# Side-chain changes in a minibinder against LARV_03245

Our target is the bacterial nucleoid-associated protein LARV_03245.

Target sequence: MAKGFNRPAGGGGAGGGMMQQLRRLQEQMEQVQAQLADETVTASVGGGAVKVVMTGQQVCRSVEIDPEMLKDADAEMLQDLILSAVNSALDQSRELASNRMGPLAGGMPGMGF

Starting binder: SNLLRKARSPEEALAVILGAIIVAMHEAGFEPEPGEDSEEERRLMEEYARRYHEFLERVRREQ

Structure prediction before any mutation:
């Protein structure tokens, strides 16, 4: 259609050509990655005995140990709880990042992960 | 979908997503017009495609 008095609602795809789509996607994912640097998850184990706070970029921000736990725990028990909390925080951090990025990939034309 | 869970970091997940899209575009026959992309952009796209294929090989080996 050479006349420009109306544009079809679905014309041109999502923002023009495929190079433009790639640039926009890259910008969106960079913004998400920056947001993940500020968002946190919290892993709590042993009924709250150990808590680890971690960003979506897998940066540990804090480790809290309940002082009551220190009265009764030996070092091996505490080490196991900290290990569990850290691994749980890492799993939650990966899930947070996946949740922020997955829908963007699934919404791209012709892309099925 | 499950491939993103196998990424070791958000940076790798991003690279995998972009690489997969670039590979799909190449398979669909997309070719930028001369001047539509820069030499730097072409090399970056090639790098993402390479990283995507390397990621797939790693995941396959670890299964």

Every structure and outcome here comes from computation, with nothing measured in an assay.

## Methionine 25 to alanine

We begin by changing binder methionine 25 to alanine, and the modelled interface deteriorates sharply. In the starting design, our template for now, Met25 reaches from the first helix to the target's Met18 and Leu22. With alanine, the binder cannot be placed reliably, suggesting that this particular template depends on that hydrophobic contact.

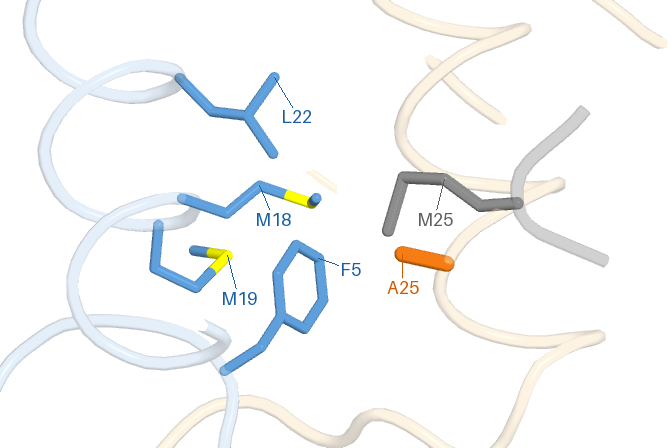
Methionine 25 to alanine, with the old side chain gray, the new one orange, and target Phe5, Met18, Met19 and Leu22 blue. Only one of the repeated predictions is pictured each time, with dashes for its possible hydrogen bonds; only those that persist from model to model count as bonds in the text.

## Methionine 45 to valine

Changing methionine 45 to valine, in the second helix, makes the modelled interface deteriorate. The methionine rests against target Met19, and the candidate has no dependable pose. Short, branched valine may lack the necessary reach.

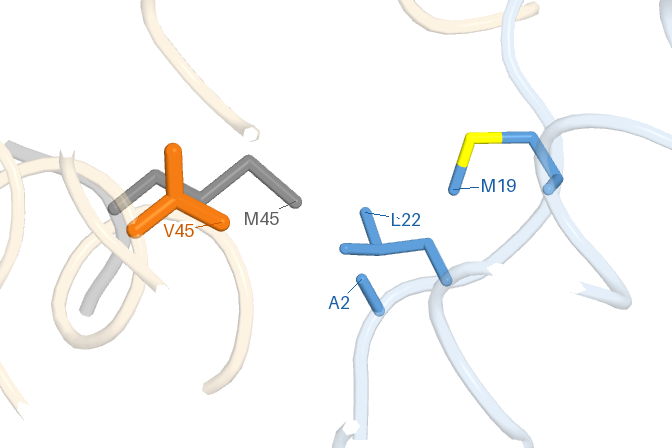
Methionine 45 to valine, near target Ala2, Met19 and Leu22.

## Isoleucines 17 and 21 to tyrosine

Next we change isoleucines 17 and 21 to tyrosine, and the modelled interface deteriorates badly. On the binder's first helix, Ile17 meets target Met29, Met101 and Ala105, while Ile21 meets target Met108. The candidate finds no convincing placement. The rings may crowd this nonpolar surface, though we cannot separate their effects here.

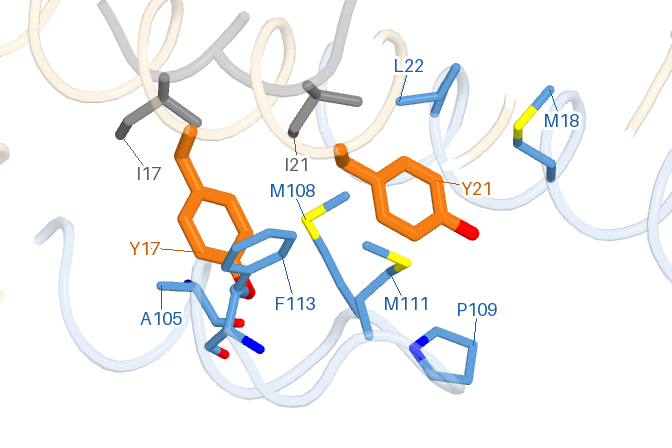
Isoleucines 17 and 21 to tyrosine, near target Leu22, Ala105, Met108 and Phe113.

## Isoleucine 21 to alanine

With isoleucine 21 to alanine, the modelled interface improves. Alanine still touches target Met108, and the binder's Leu3, Leu4 and Val16 now gather against target Phe113. A smaller side chain plausibly lets the end of the target settle against the binder. This candidate becomes the template.

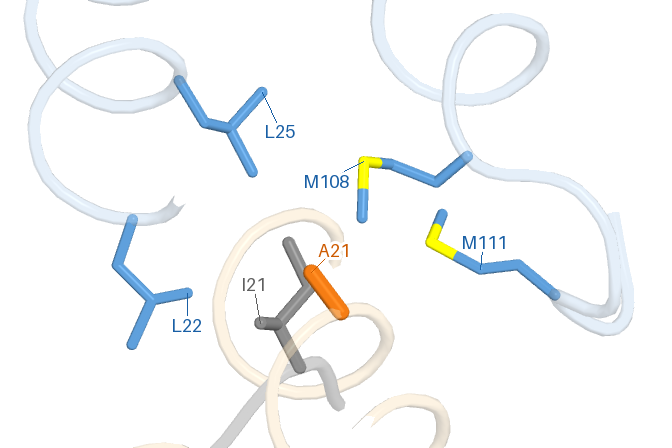
Isoleucine 21 to alanine, among target Leu22, Leu25, Met108 and Met111.

## Leucine 4 to phenylalanine

The modelled interface deteriorates when we change leucine 4 to phenylalanine. In the binder's opening loop, leucine lies against target Phe113, whereas the ring only grazes target Ser98, Met101 and Gly102. Binder Pro10 gains target Gln57, but binder Leu3, Val16 and Ala20 all lose Phe113. Breaking up that hydrophobic cluster is the likely cost.

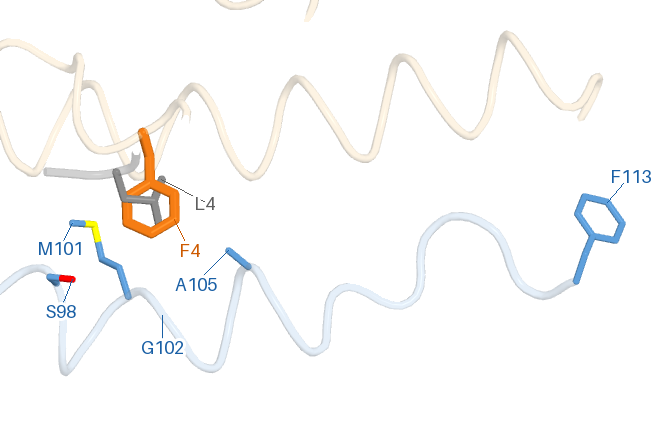
Leucine 4 to phenylalanine, with target Ser98, Met101, Gly102 and Phe113.

## Alanine 21 to aspartate

Take alanine 21 to aspartate, and the modelled interface deteriorates. The binder adopts a different pose, with this residue leaving target Met108 for Met111 and Phe113. A charge held so close to the backbone may be hard to accommodate among nonpolar neighbours, and aspartate is also a poor helix former.

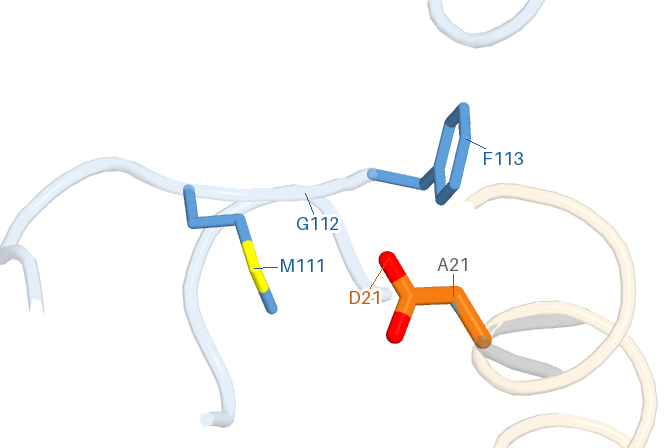
Alanine 21 to aspartate, with the old binder laid onto the new pose beside target Met111, Gly112 and Phe113.

## Isoleucine 17 to tyrosine

Changing isoleucine 17 to tyrosine on its own causes the modelled interface to deteriorate. Isoleucine here touches target Leu25, Met101 and Leu104. Tyrosine trades Met101 for Met29 and Ala105, and hydrogen-bonds to the target backbone at Leu104 and Ala105. Despite some gains elsewhere, binder Leu14 loses target Gln33 and Met101, and binder Leu18 loses target Met29. The new hydrogen bonds apparently do not repay the disturbed packing.

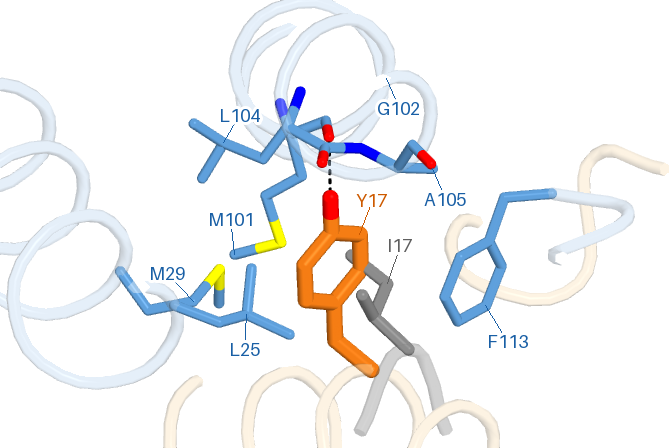
Isoleucine 17 to tyrosine, among target Leu25, Met29, Met101, Leu104 and Ala105.

## Alanine 15 to phenylalanine, glutamate 36 to tryptophan

This candidate combines alanine 15 to phenylalanine with glutamate 36 to tryptophan, and the modelled interface deteriorates severely. In the template, helical Ala15 just brushes target Met29. Glu36, in the loop between the binder's helices, hydrogen-bonds through its backbone to target Arg7, and both touches target Met19 and bonds to its backbone. No reliable pose remains, and either bulky ring could be responsible.

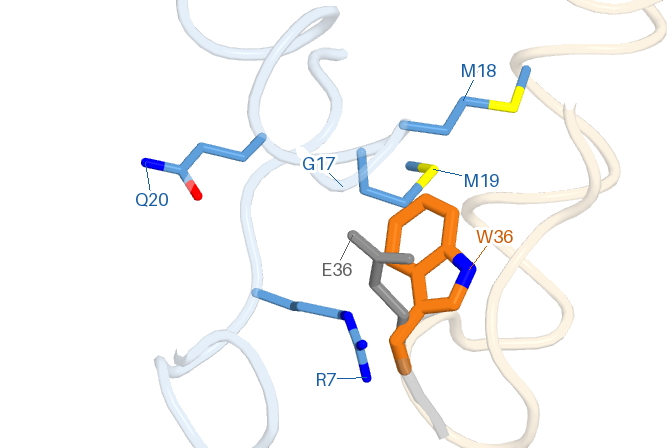
Glutamate 36 to tryptophan, laid onto the template's pose near target Arg7, Met18, Met19 and Gln20.

## Glycine 35 to glutamate

With glycine 35 to glutamate, the modelled interface deteriorates steeply. This loop glycine makes only glancing contact with target Arg7, so contacts do not explain why the candidate lacks a trustworthy pose. Perhaps the loop needs a backbone shape that glycine adopts easily.

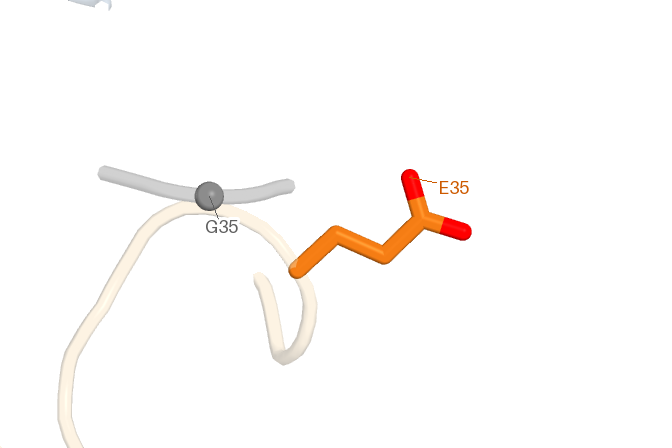
Glycine 35 to glutamate, laid onto the template's pose, with no target residue close enough to draw.

## Alanine 7 to asparagine, alanine 21 to tyrosine

Pairing alanine 7 to asparagine with alanine 21 to tyrosine makes the modelled interface deteriorate greatly. Binder Ala7, in the opening loop, has no steady partner, while Ala21 touches target Met108. The candidate's placement is uncertain. Crowding at position 21 is plausible, but the asparagine may also contribute.

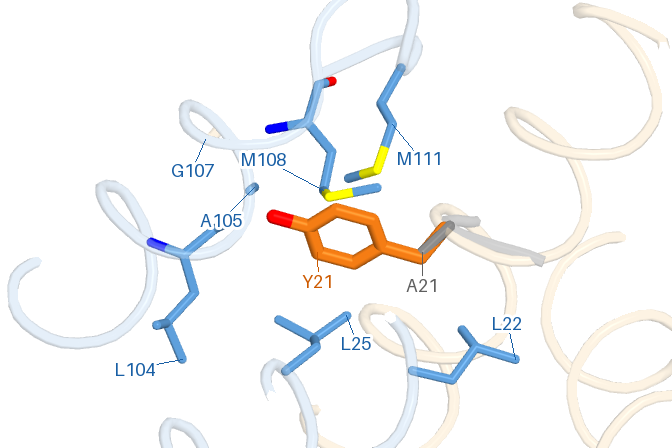
Alanine 21 to tyrosine, laid onto the template's pose among target Leu22, Leu25, Met108 and Met111.

## Tyrosine 48 to glutamate

On the second helix we change tyrosine 48 to glutamate, and the modelled interface deteriorates. Tyrosine leans on target Phe5, while glutamate finds no lasting contact. Binder Leu18 also loses target Leu25, and binder Ala21 loses target Met108, so the aromatic pairing may help seat the first helix too.

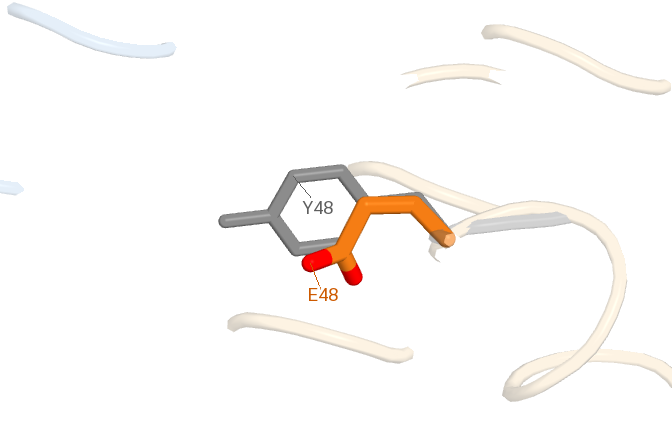
Tyrosine 48 to glutamate, with the old binder laid onto the new pose and no target residue close enough to draw.

## Proline 10 to alanine, glycine 35 to glutamate

When proline 10 to alanine accompanies glycine 35 to glutamate, the modelled interface deteriorates sharply. Binder Pro10, early in the first helix, contacts target Ala97, and binder Gly35 skims target Arg7. The candidate has no credible pose. Since the glycine change does that alone, we learn little about the proline.

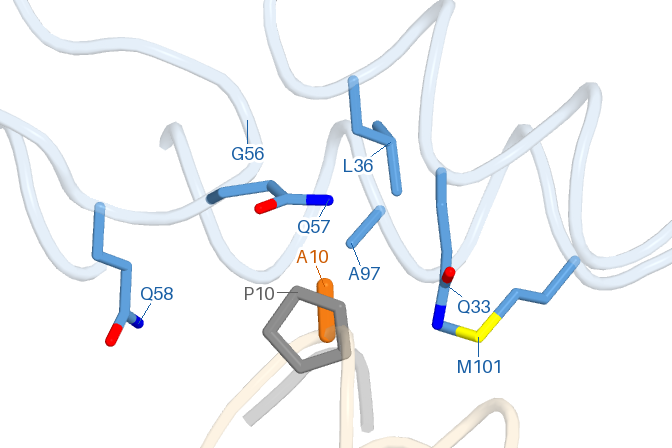
Proline 10 to alanine, near target Gln33, Gln57, Gln58 and Ala97.

## Tyrosine 48 to glutamine

Now we change tyrosine 48 to glutamine, and the modelled interface deteriorates. The contact with target Phe5 disappears with nothing steady in its place. Because neutral glutamine and charged glutamate both fall short, the missing ring is a likelier cause than charge.

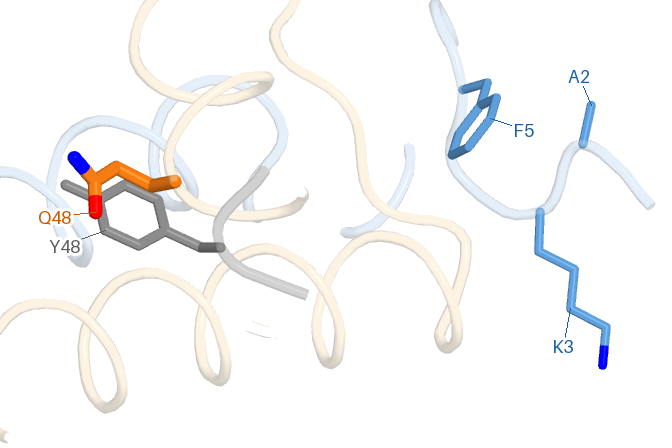
Tyrosine 48 to glutamine, beside target Ala2, Lys3 and Phe5.

## Methionine 25 to asparagine

Changing methionine 25 to asparagine makes the modelled interface deteriorate severely. Methionine nestles against target Met18, Gln21 and Leu22, whereas the asparagine candidate cannot be positioned with confidence. A polar amide probably suits this largely greasy patch poorly, and may also unsettle the helix.

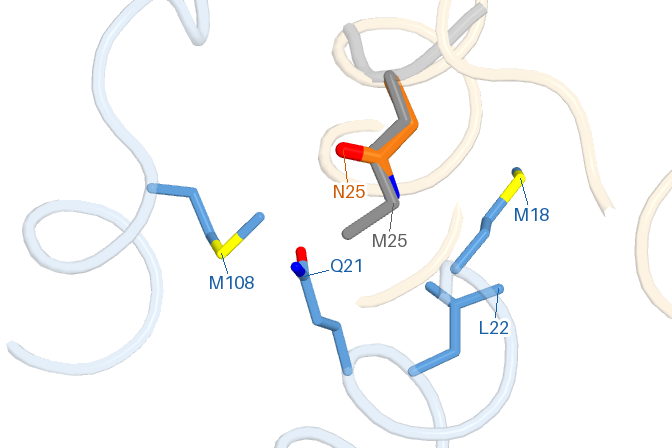
Methionine 25 to asparagine, laid onto the template's pose near target Met18, Gln21, Leu22 and Met108.

## Leucine 18 to methionine, aspartate 37 to alanine

With leucine 18 to methionine and aspartate 37 to alanine, the modelled interface improves. On the first helix, binder residue 18 keeps target Leu25 and Met29 and exchanges Phe5 for Gln26. In the loop, binder residue 37 stays against target Met19. Binder Pro10 gains target Gln57 and binder Phe30 gains target Ala14, although binder Glu36 loses its bond to the backbone of target Met19.

Flexible methionine may fit the target helix better, or removing a charge beside Met19 may help. We cannot tell which, and both changes enter the template.

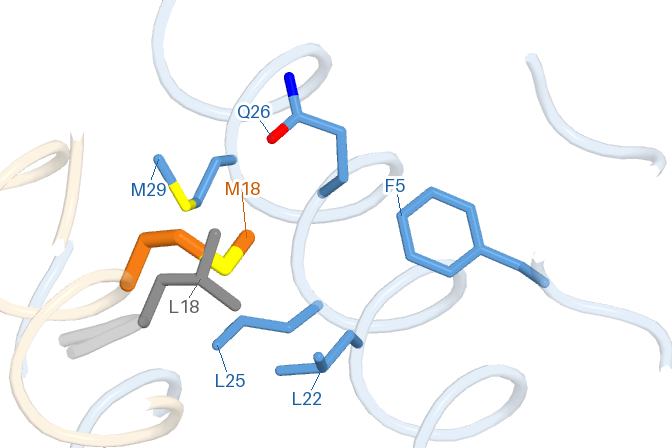
Leucine 18 to methionine, among target Phe5, Leu22, Leu25, Gln26 and Met29.

## Methionine 25 to alanine, on the current template

We return to methionine 25 to alanine, and this time the modelled interface improves. Alanine keeps target Met18 but gives up Gln21 and Leu22. The pose shifts and the binder's own Met18 picks up target Leu22, while binder Phe30 and Pro32 release target Ala14 and Met18, respectively.

Why the reversal? The template now differs at positions 18, 21 and 37, which may let a neighbour cover the surface that Met25 leaves. We carry Ala25 forward.

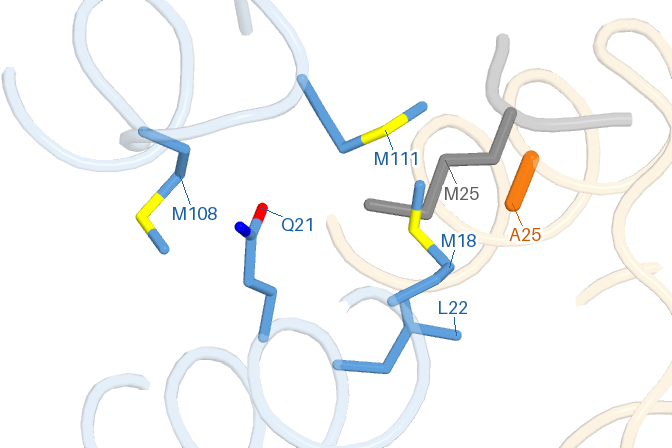
Methionine 25 to alanine, with target Met18, Gln21, Leu22, Met108 and Met111.

## Alanine 21 to glutamate

Changing alanine 21 to glutamate leaves the modelled interface essentially level. Alanine now only brushes target Leu22, Leu25 and Met111, and glutamate presses against them. In a shifted pose, binder Arg8 and Pro10 gain backbone hydrogen bonds to target Gln58 and Gln33, respectively, while binder Leu14 and Ile17 lose some packing. Gains and losses seem to cancel. Glutamate may carry its charge farther out than aspartate can, though the templates differ too. We keep Ala21.

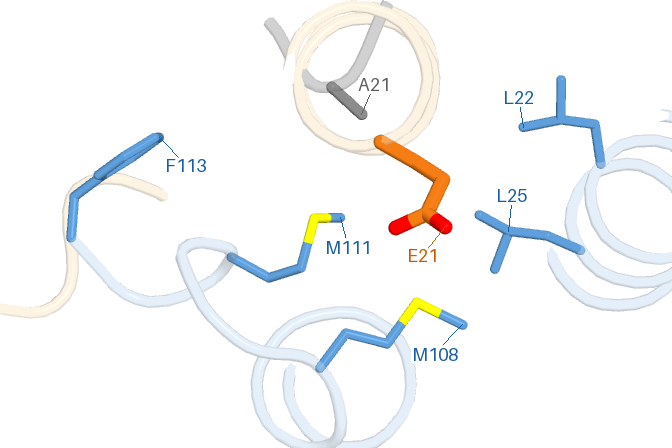
Alanine 21 to glutamate, among target Leu22, Leu25, Met108, Met111 and Phe113.

## Leucine 14 to alanine

The modelled interface improves when we change leucine 14 to alanine. This first-helix residue keeps target Met29 and Met101 and lets go of Val32 and Gln33. Binder Arg5 gains a salt bridge to target Glu95, binder Arg8 a backbone hydrogen bond to target Gln58, and binder Pro10 packing against that same glutamine. Contacts with target Ala97, Leu104 and Leu22 are lost, but less bulk may let the opening loop reach its polar partners. Ala14 joins the template.

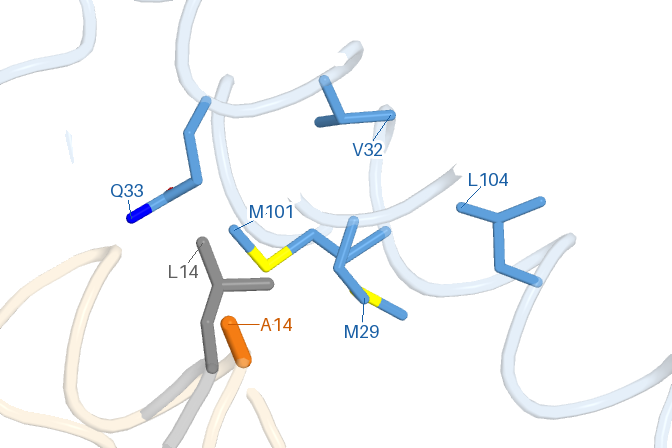
Leucine 14 to alanine, near target Met29, Val32, Gln33 and Met101.

## The combined changes

The best design overall takes leucine 14, isoleucine 21, methionine 25 and aspartate 37 to alanine, and leucine 18 to methionine. Its modelled interface improves greatly on the start and is predicted with confidence.

Final binder: SNLLRKARSPEEAAAVIMGAAIVAAHEAGFEPEPGEASEEERRLMEEYARRYHEFLERVRREQ

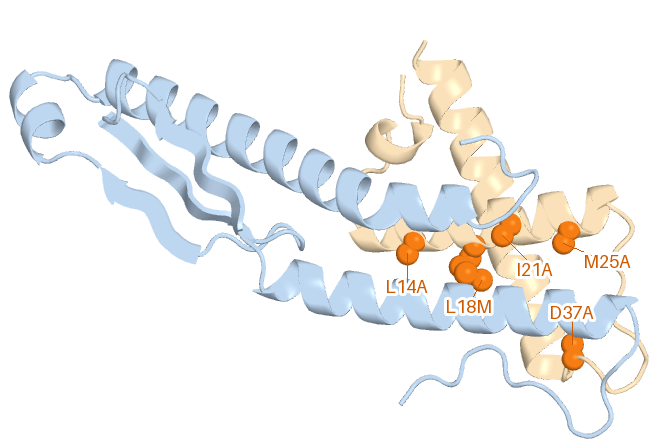
The final complex, with the target pale blue, the binder pale orange and side chains that differ from the start as orange spheres.

So what does this target want? The predictions favor a nonpolar first helix against its methionine-rich surface. Binder Ile17, Met18 and Ile22 supply the larger side chains, together covering target Leu22, Leu25, Met29 and Met101. Alanines suit positions 14 and 21, and also 25 once the surrounding changes are present.

Around that helix, the predictions favor binder Leu4 clustered with Leu3 and Val16 on target Phe113, binder Met45 on target Met19, and glycine at loop position 35. Tyrosine is preferred at 48, where it ends up hydrogen-bonded to target Gln26. Binder Arg5 and Glu41 add salt bridges to target Glu95 and Arg23, though neither is varied here.

They disfavor phenylalanine at binder position 4, tyrosine at 17, aspartate at 21 and asparagine at 25. Above all, they favor a helix face that mixes long hydrophobic side chains with small ones, each sized to suit its neighbours.